# Fitting a minibinder to a surface both oily and charged

How do you cover a row of oily side chains when charged ones sit right beside them? Hydrocarbon favors being buried, while a charge pulled out of water needs a partner. That is the problem posed by this largely helical site on a polymerase beta nucleotidyltransferase domain-containing protein from Lactococcus.

Here is the target: MTVLTVGEIKEKIKPIIEKYGLKEVYLFGSYARGEADENSDVDLAFDYESSMIRGILGQIKLKTELESVLSLPVDLLTLDRVYENGRLENRLVKSFERDRVELVAR

And here is our 74-residue starting binder: SRVDRQMDDMIDLLEEMKRRASSSGALAARAQSWIDILRGGRNAPEDEAIRVRDAAFKPMTEIYKRVKELEANQ

Predicted starting complex, target first:
């Protein structure tokens, strides 16, 4: 189907960022590297602690709304899950910090 | 632990979704399958528990969407 640009992702999720008080949202993975194709998920991480999102259900609802506005599958992580995985010798943290794109305006 | 509390919260949510999916045996069975997987991970070493917790998000999201669809058609 369609591959979105970083700018398009940023504009499409802006109402959700405002609705849920998301203070930090990062794009990472293939979309952030400009390597996405029609089979790629949109990889997003957000700061749970500073947001209005609470609990597992809150995270599921956020993921669902993001998928709706983007019309693409979203792989949604909290920032603490990104760093948990890095402590298990996962290379996720290294690539996340190298590639991440901040999606929240100042 | 935080991972344990998150997994218990996931189990509780899946139990609720299973009840709400009573008109769909297949959906209720899917919810029960993930309850069982999460309970198994609950006693695992922390790194395995984290992997089980993380693996559950996608299927739980799909189950949630399907429950909402069932309810919308009632």
């Amino acid at each position: 189907m369609t591959v979105l640009t970083v700018g398009e992702i940023k504009e499409k999720i802006k109402p959700i960022i405002e609705k849920y008080g998301l203070k930090e949202v990062y794009l990472f993975g293939s979309y952030a590297r400009g390597e996405a194709d029609e089979n790629s998920d949109v990889d997003l991480a957000f700061d749970y602690e500073s947001s209005m999102i609470r609990g597992i259900l809150g995270q599921i609802k956020l993921k669902t709304e993001l998928e709706s506005v983007l019309s693409l599958p979203v792989d949604l992580l909290t920032l603490d899950r990104v760093y948990e995985n890095g402590r298990l010798e996962n290379r996720l943290v290294k690539s996340f910090e190298r590639d991440r794109v901040e999606l929240v305006a100042r | 632990s935080r991972v344990d509390r998150q997994m218990d919260d996931m189990i509780d949510l899946l139990e609720e979704m299973k009840r709400r999916a009573s008109s769909s045996g297949a959906l209720a069975a899917r919810a029960q399958s993930w309850i069982d997987i999460l309970r198994g991970g609950r006693n695992a070493p922390e790194d395995e528990a984290i992997r089980v917790r993380d693996a559950a998000f996608k299927p739980m999201t799909e189950i949630y969407k399907r429950v909402k669809e069932l309810e919308a058609n009632q």

Every structure and binding outcome we discuss is a model's prediction, and none is a measurement.

The target offers an oily stretch, Ile56, Leu57 and Ile60, which the binder meets with its first and third helices. The charged groups include target Glu67, Asp80, Arg81 and Glu84. Changes are always in the binder, and we compare each mutant with the reference, the best design so far.

## Arg53Leu and Lys65Ala

Our first mutant is computed to be strongly unfavorable. In the reference, these third-helix residues form salt bridges, Arg53 to target Glu84 and Lys65 to target Glu67. Neither replacement can do that, and the mutant has no reliable placement.

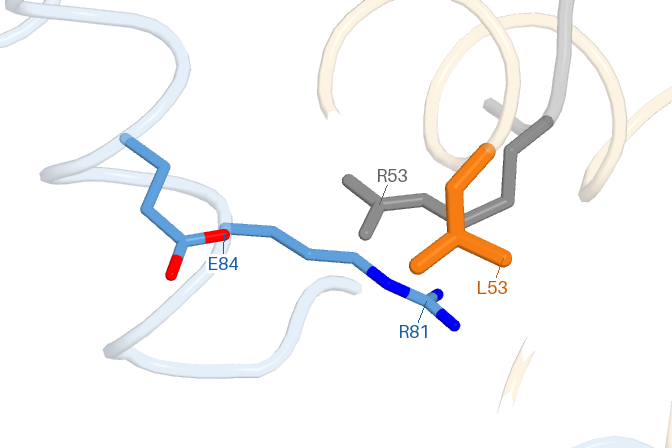
Arg53Leu beside target Arg81 and Glu84, with the old side chain gray, the new one orange and the target blue. These views use one predicted model apiece and draw its polar contacts as dashes; a bond that most other predictions lack is treated as absent in the text.

## Arg53Leu and Phe57Leu

This pair is computed to be unfavorable. Leu53 gives up the salt bridge and only grazes target Arg81. The binder's Phe57 ring rests on target Ile56, Gln59 and Arg81, whereas the smaller leucine makes only glancing contacts.

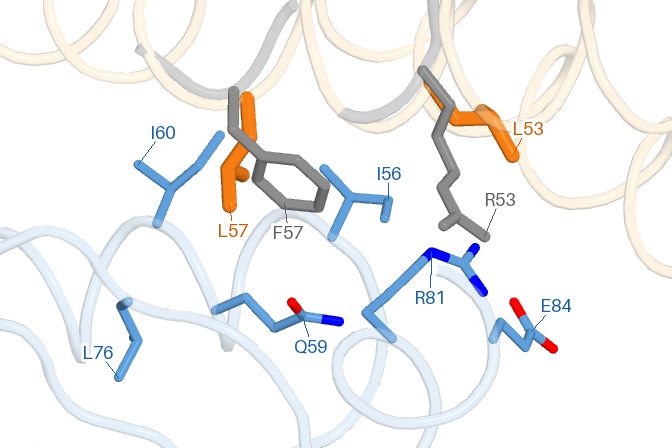
Phe57Leu and Arg53Leu with target Ile56, Gln59, Ile60, Leu76, Arg81 and Glu84.

## Leu13Met and Asp54Ser

Together, these are computed to be unfavorable. On the first helix, methionine keeps leucine's contact with target Leu57 and also reaches Ile60. But Ser54, on the third, loses aspartate's salt bridge to target Arg81, which may outweigh the added packing.

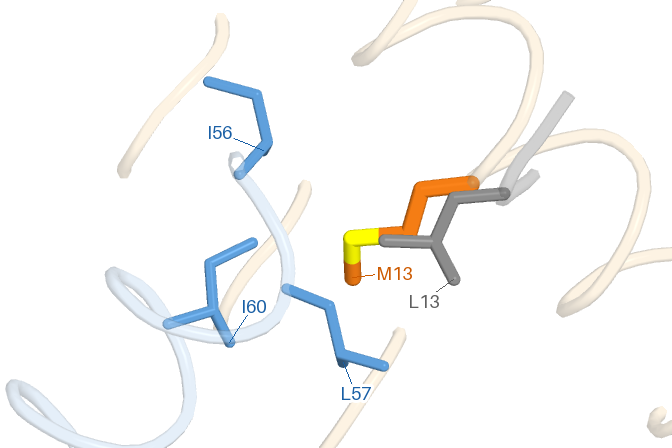
Leu13Met with target Ile56, Leu57 and Ile60.

## Gln6Leu and Lys65Met

The computed effect is unfavorable. Leu6, on the first helix, settles against target Ile56, which glutamine only brushes. Met65 still touches target Thr64 but cannot pair with Glu67, and binder Tyr64 loses target Lys61. Added hydrocarbon apparently fails to cover those losses.

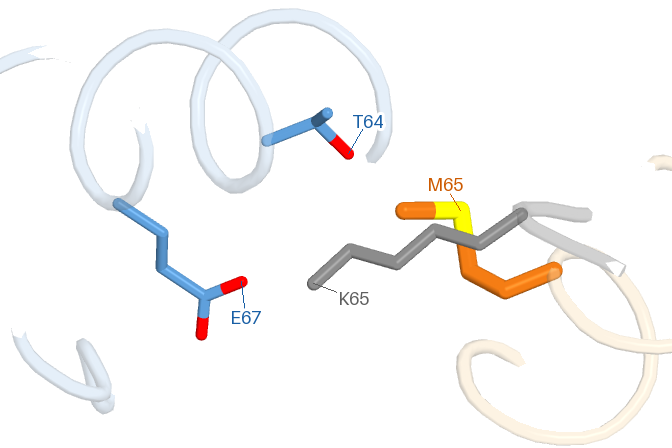
Lys65Met with target Thr64 and Glu67.

## Arg2Gln and Phe57Ala

Here we have a mutant computed to be highly unfavorable, with no dependable docking. Glutamine removes the charge pairing the first helix with target Asp80 and Glu84, while alanine strips away the ring covering target Ile56. Either could be responsible.

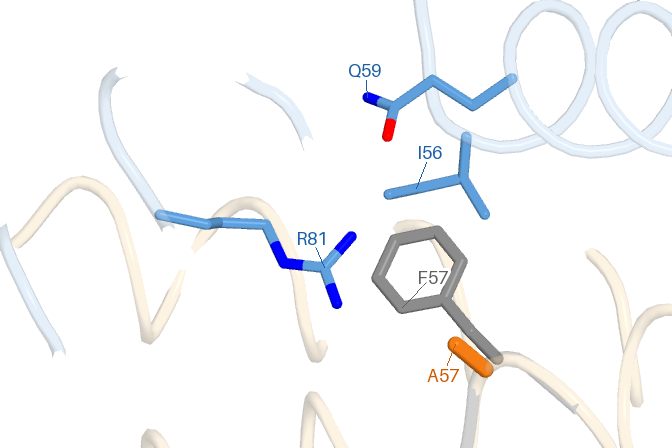
Phe57Ala, overlaid on the reference pose, with target Ile56, Gln59 and Arg81.

## Asp47Glu and Tyr64Met

These changes are computed to be very unfavorable, leaving the placement uncertain. On the reference's third helix, Asp47 touches target Leu88, and Tyr64 spans target Leu57, Ile60 and Lys61. Lengthening the acid seems mild, so I suspect the missing ring.

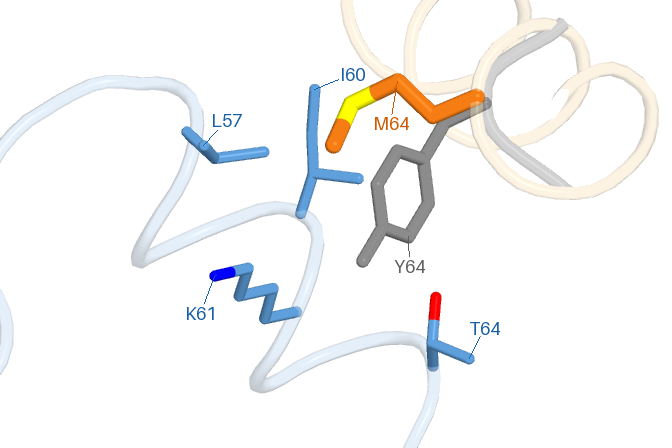
Tyr64Met, overlaid on the reference pose, with target Leu57, Ile60, Lys61 and Thr64.

## Met10Gln and Arg53Glu

The combination is computed to be unfavorable. Binder Arg53 sits near another positive charge, target Arg81, and glutamate turns that into a salt bridge. However, the bridge to target Glu84 goes, as does binder Arg2's to Asp80. Gln10 still contacts target Ile56, though it is more polar than methionine.

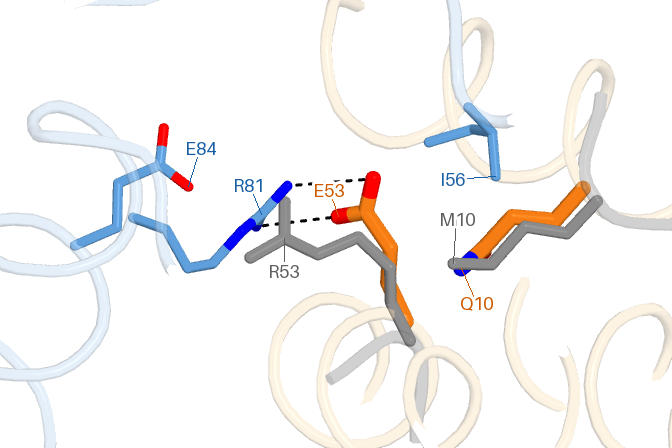
Arg53Glu and Met10Gln with target Ile56, Arg81 and Glu84.

## Arg53His and Lys65Ile

Computed binding changes unfavorably. His53 hydrogen-bonds to target Arg81, and Ile65 just skims target Thr64. The salt bridges to target Glu84 and Glu67 both vanish, and the new hydrogen bond seems insufficient compensation.

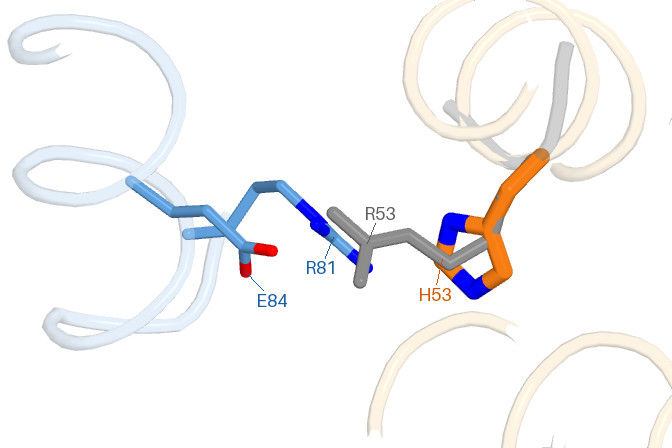
Arg53His with target Arg81 and Glu84.

## Phe57Asp and Tyr64Ile

This mutant is computed to be severely unfavorable, and no convincing complex emerges. Both rings that lie across the target's oily stretch are gone. Aspartate would bring a charge near target Ile56, and isoleucine probably lacks tyrosine's reach.

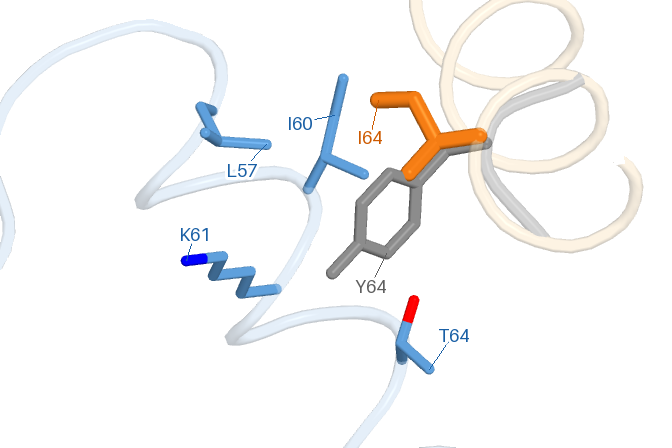
Tyr64Ile, overlaid on the reference pose, with target Leu57, Ile60, Lys61 and Thr64.

## Arg2Lys and Asp54Asn

These two are computed to be favorable, and we carry both into a new reference. Lys2 keeps the salt bridge to target Asp80 but drops Glu84. Asn54 exchanges the salt bridge to target Arg81 for hydrogen bonds to Arg81 and Asn85. An amide both donates and accepts, which may suit these neighbors, though we cannot credit either change alone.

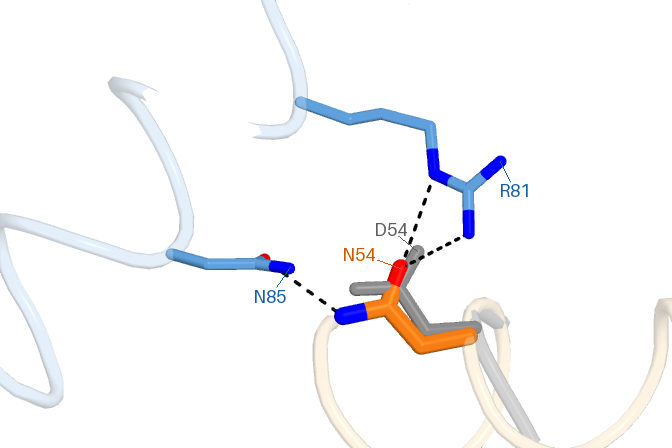
Asp54Asn with target Arg81 and Asn85.

## Lys58Glu and Thr61Val

This third-helix pair is computed to be roughly neutral, so the reference stays. Glu58 bridges to target Lys63, where lysine has no steady partner, but also approaches the like-charged target Asp75. Val61, like threonine, touches target Ile60 and Lys63. Some neighboring packing is lost, and the effects may cancel.

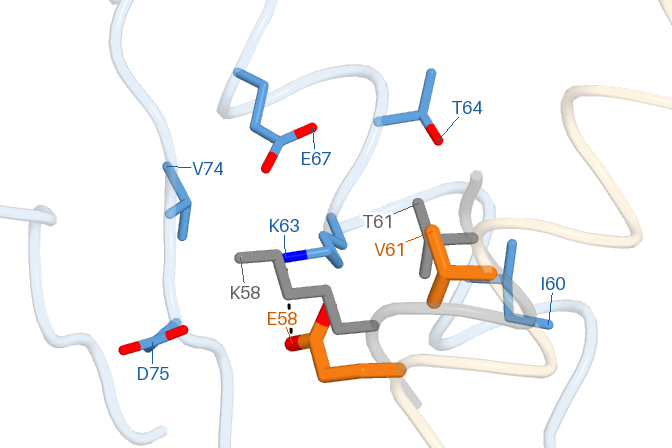
Thr61Val and Lys58Glu with target Ile60, Lys63, Thr64, Glu67, Val74 and Asp75.

## Asn54Ser and Tyr64Glu

The result is computed to be sharply unfavorable, without a trustworthy pose. Serine is probably too short to reproduce asparagine's hydrogen bonds, and glutamate would put a charge where tyrosine covers target Leu57 and Ile60.

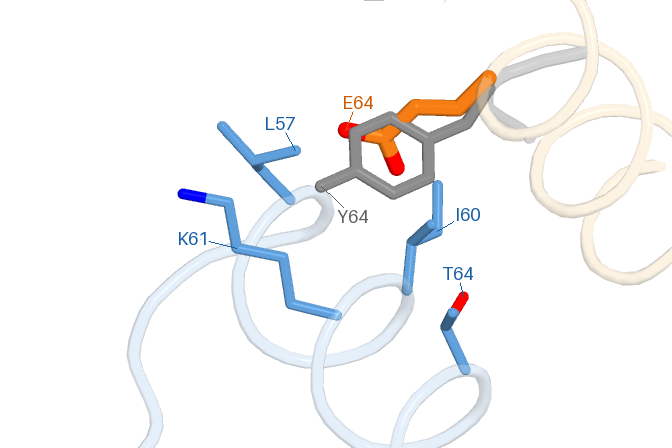
Tyr64Glu, overlaid on the reference pose, with target Leu57, Ile60, Lys61 and Thr64.

## Lys2Asn and Gln6Thr

Shortening these side chains is computed to be unfavorable. Asn2 loses the bridge to target Asp80 and finds no lasting substitute. Gln6 rests on target Ile56 in the current reference, but threonine scarcely reaches it. The first helix's hold seems to loosen.

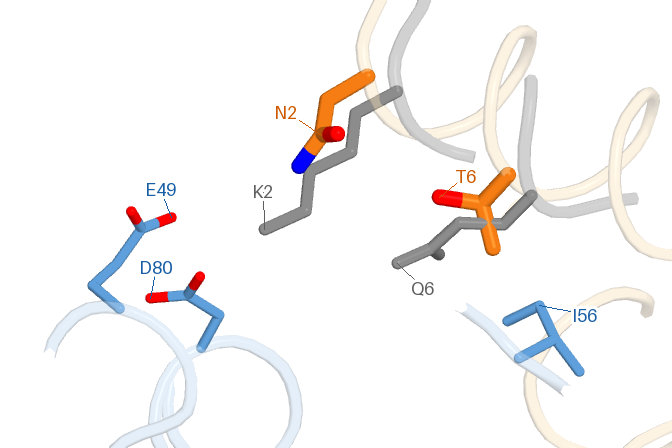
Gln6Thr and Lys2Asn with target Glu49, Ile56 and Asp80.

## Val3Pro and Met60Lys

This pairing is computed to be deeply unfavorable, with no clear binding mode. Val3 only brushes target Glu84, but proline could disturb the first helix. On the third, lysine would place a charge where methionine meets target Ile60.

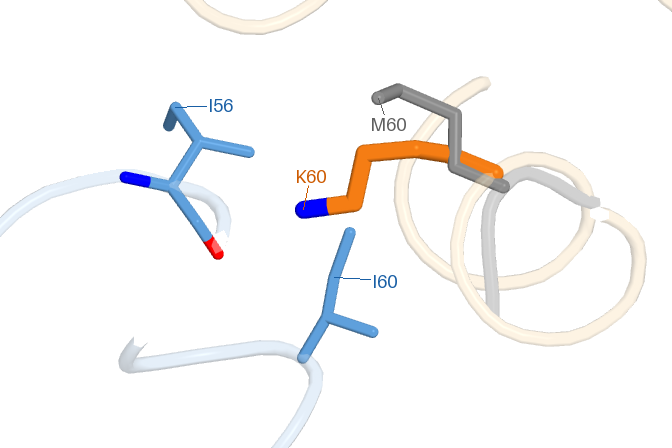
Met60Lys, overlaid on the reference pose, with target Ile56 and Ile60.

## Ile50Glu and Asn54Trp

We get a mutant computed to be heavily unfavorable, its position unresolved. Binder Ile50 lies against target Glu84 and Leu88, so glutamate would set acid against acid. Tryptophan may crowd the polar spot between target Arg81 and Asn85.

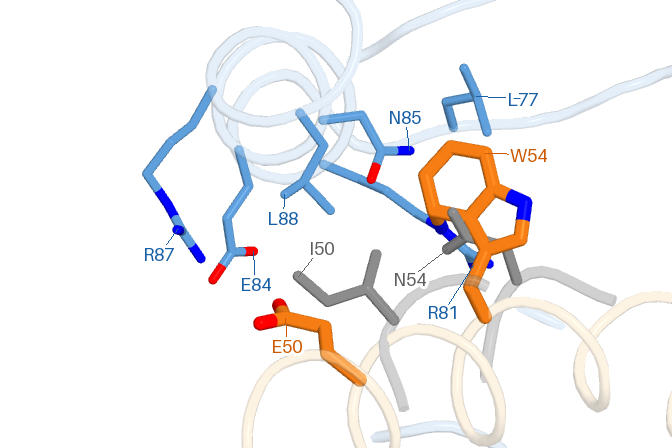
Asn54Trp and Ile50Glu with target Leu77, Arg81, Glu84, Asn85, Arg87 and Leu88.

## Tyr64Glu and Lys65Leu

Changing these neighbors is computed to be strongly unfavorable, and no credible arrangement appears. The binder gives up both the ring over target Leu57 and Ile60 and the charge facing Glu67, plausibly freeing this end of the third helix.

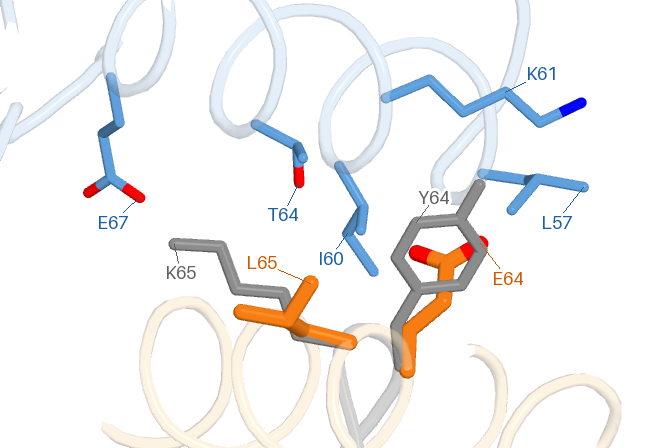
Tyr64Glu and Lys65Leu, overlaid on the reference pose, with target Leu57, Ile60, Lys61, Thr64 and Glu67.

## Asp9Glu and Ile37Arg

The computed outcome is favorable, and this mutant becomes the reference. On the first helix, Asp9 hardly reaches target Ile56. The longer glutamate lies against target Gly55 and Ile56 and hydrogen-bonds to the Ile56 backbone, while binder Leu13 gains contact with Ile56. Position 37, on the second helix, has no steady target contact before or after. Glu9 is the likelier cause, though it is never tried alone.

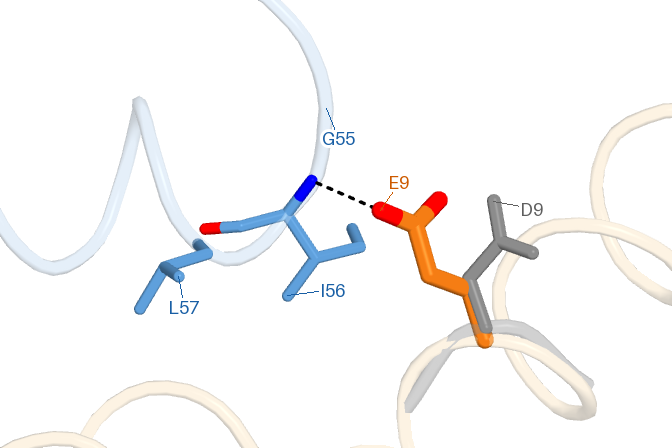
Asp9Glu with target Gly55, Ile56 and Leu57.

## Arg2Lys, Asp9Glu, Ile37Arg and Asp54Asn together

Our best design carries these four changes: SKVDRQMDEMIDLLEEMKRRASSSGALAARAQSWIDRLRGGRNAPEDEAIRVRNAAFKPMTEIYKRVKELEANQ

It is computed to be more favorable than the start, with a confidently modelled interface. Here binder Asn54 retains its hydrogen bond to target Asn85, though not to Arg81.

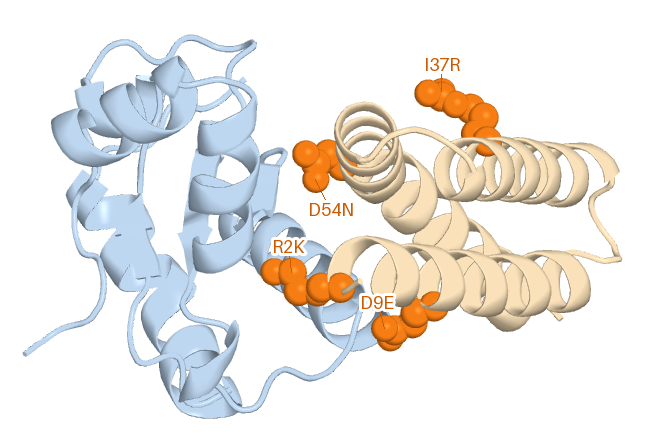
The final complex, with the target pale blue, the binder pale orange and side chains that differ from the start as orange spheres.

## What this target wants

Since every mutant pairs two changes, these lessons are inferences. The predictions favor covering target Ile56, Leu57 and Ile60 with the binder's aromatic Phe57 and Tyr64, supported by nonpolar Met10, Leu13 and Met60. Binder Ile50 covers target Leu88.

Around that core, they favor positive binder side chains at positions 2, 53 and 65, facing target Asp80, Glu84 and Glu67. They also favor an amide at binder position 54, near target Asn85, and an acid at position 9 long enough to reach the Ile56 backbone.

The predictions argue against replacing either ring, putting charges at binder positions 50 or 60, or giving up those three positive groups, even to relieve the like-charge approach to target Arg81.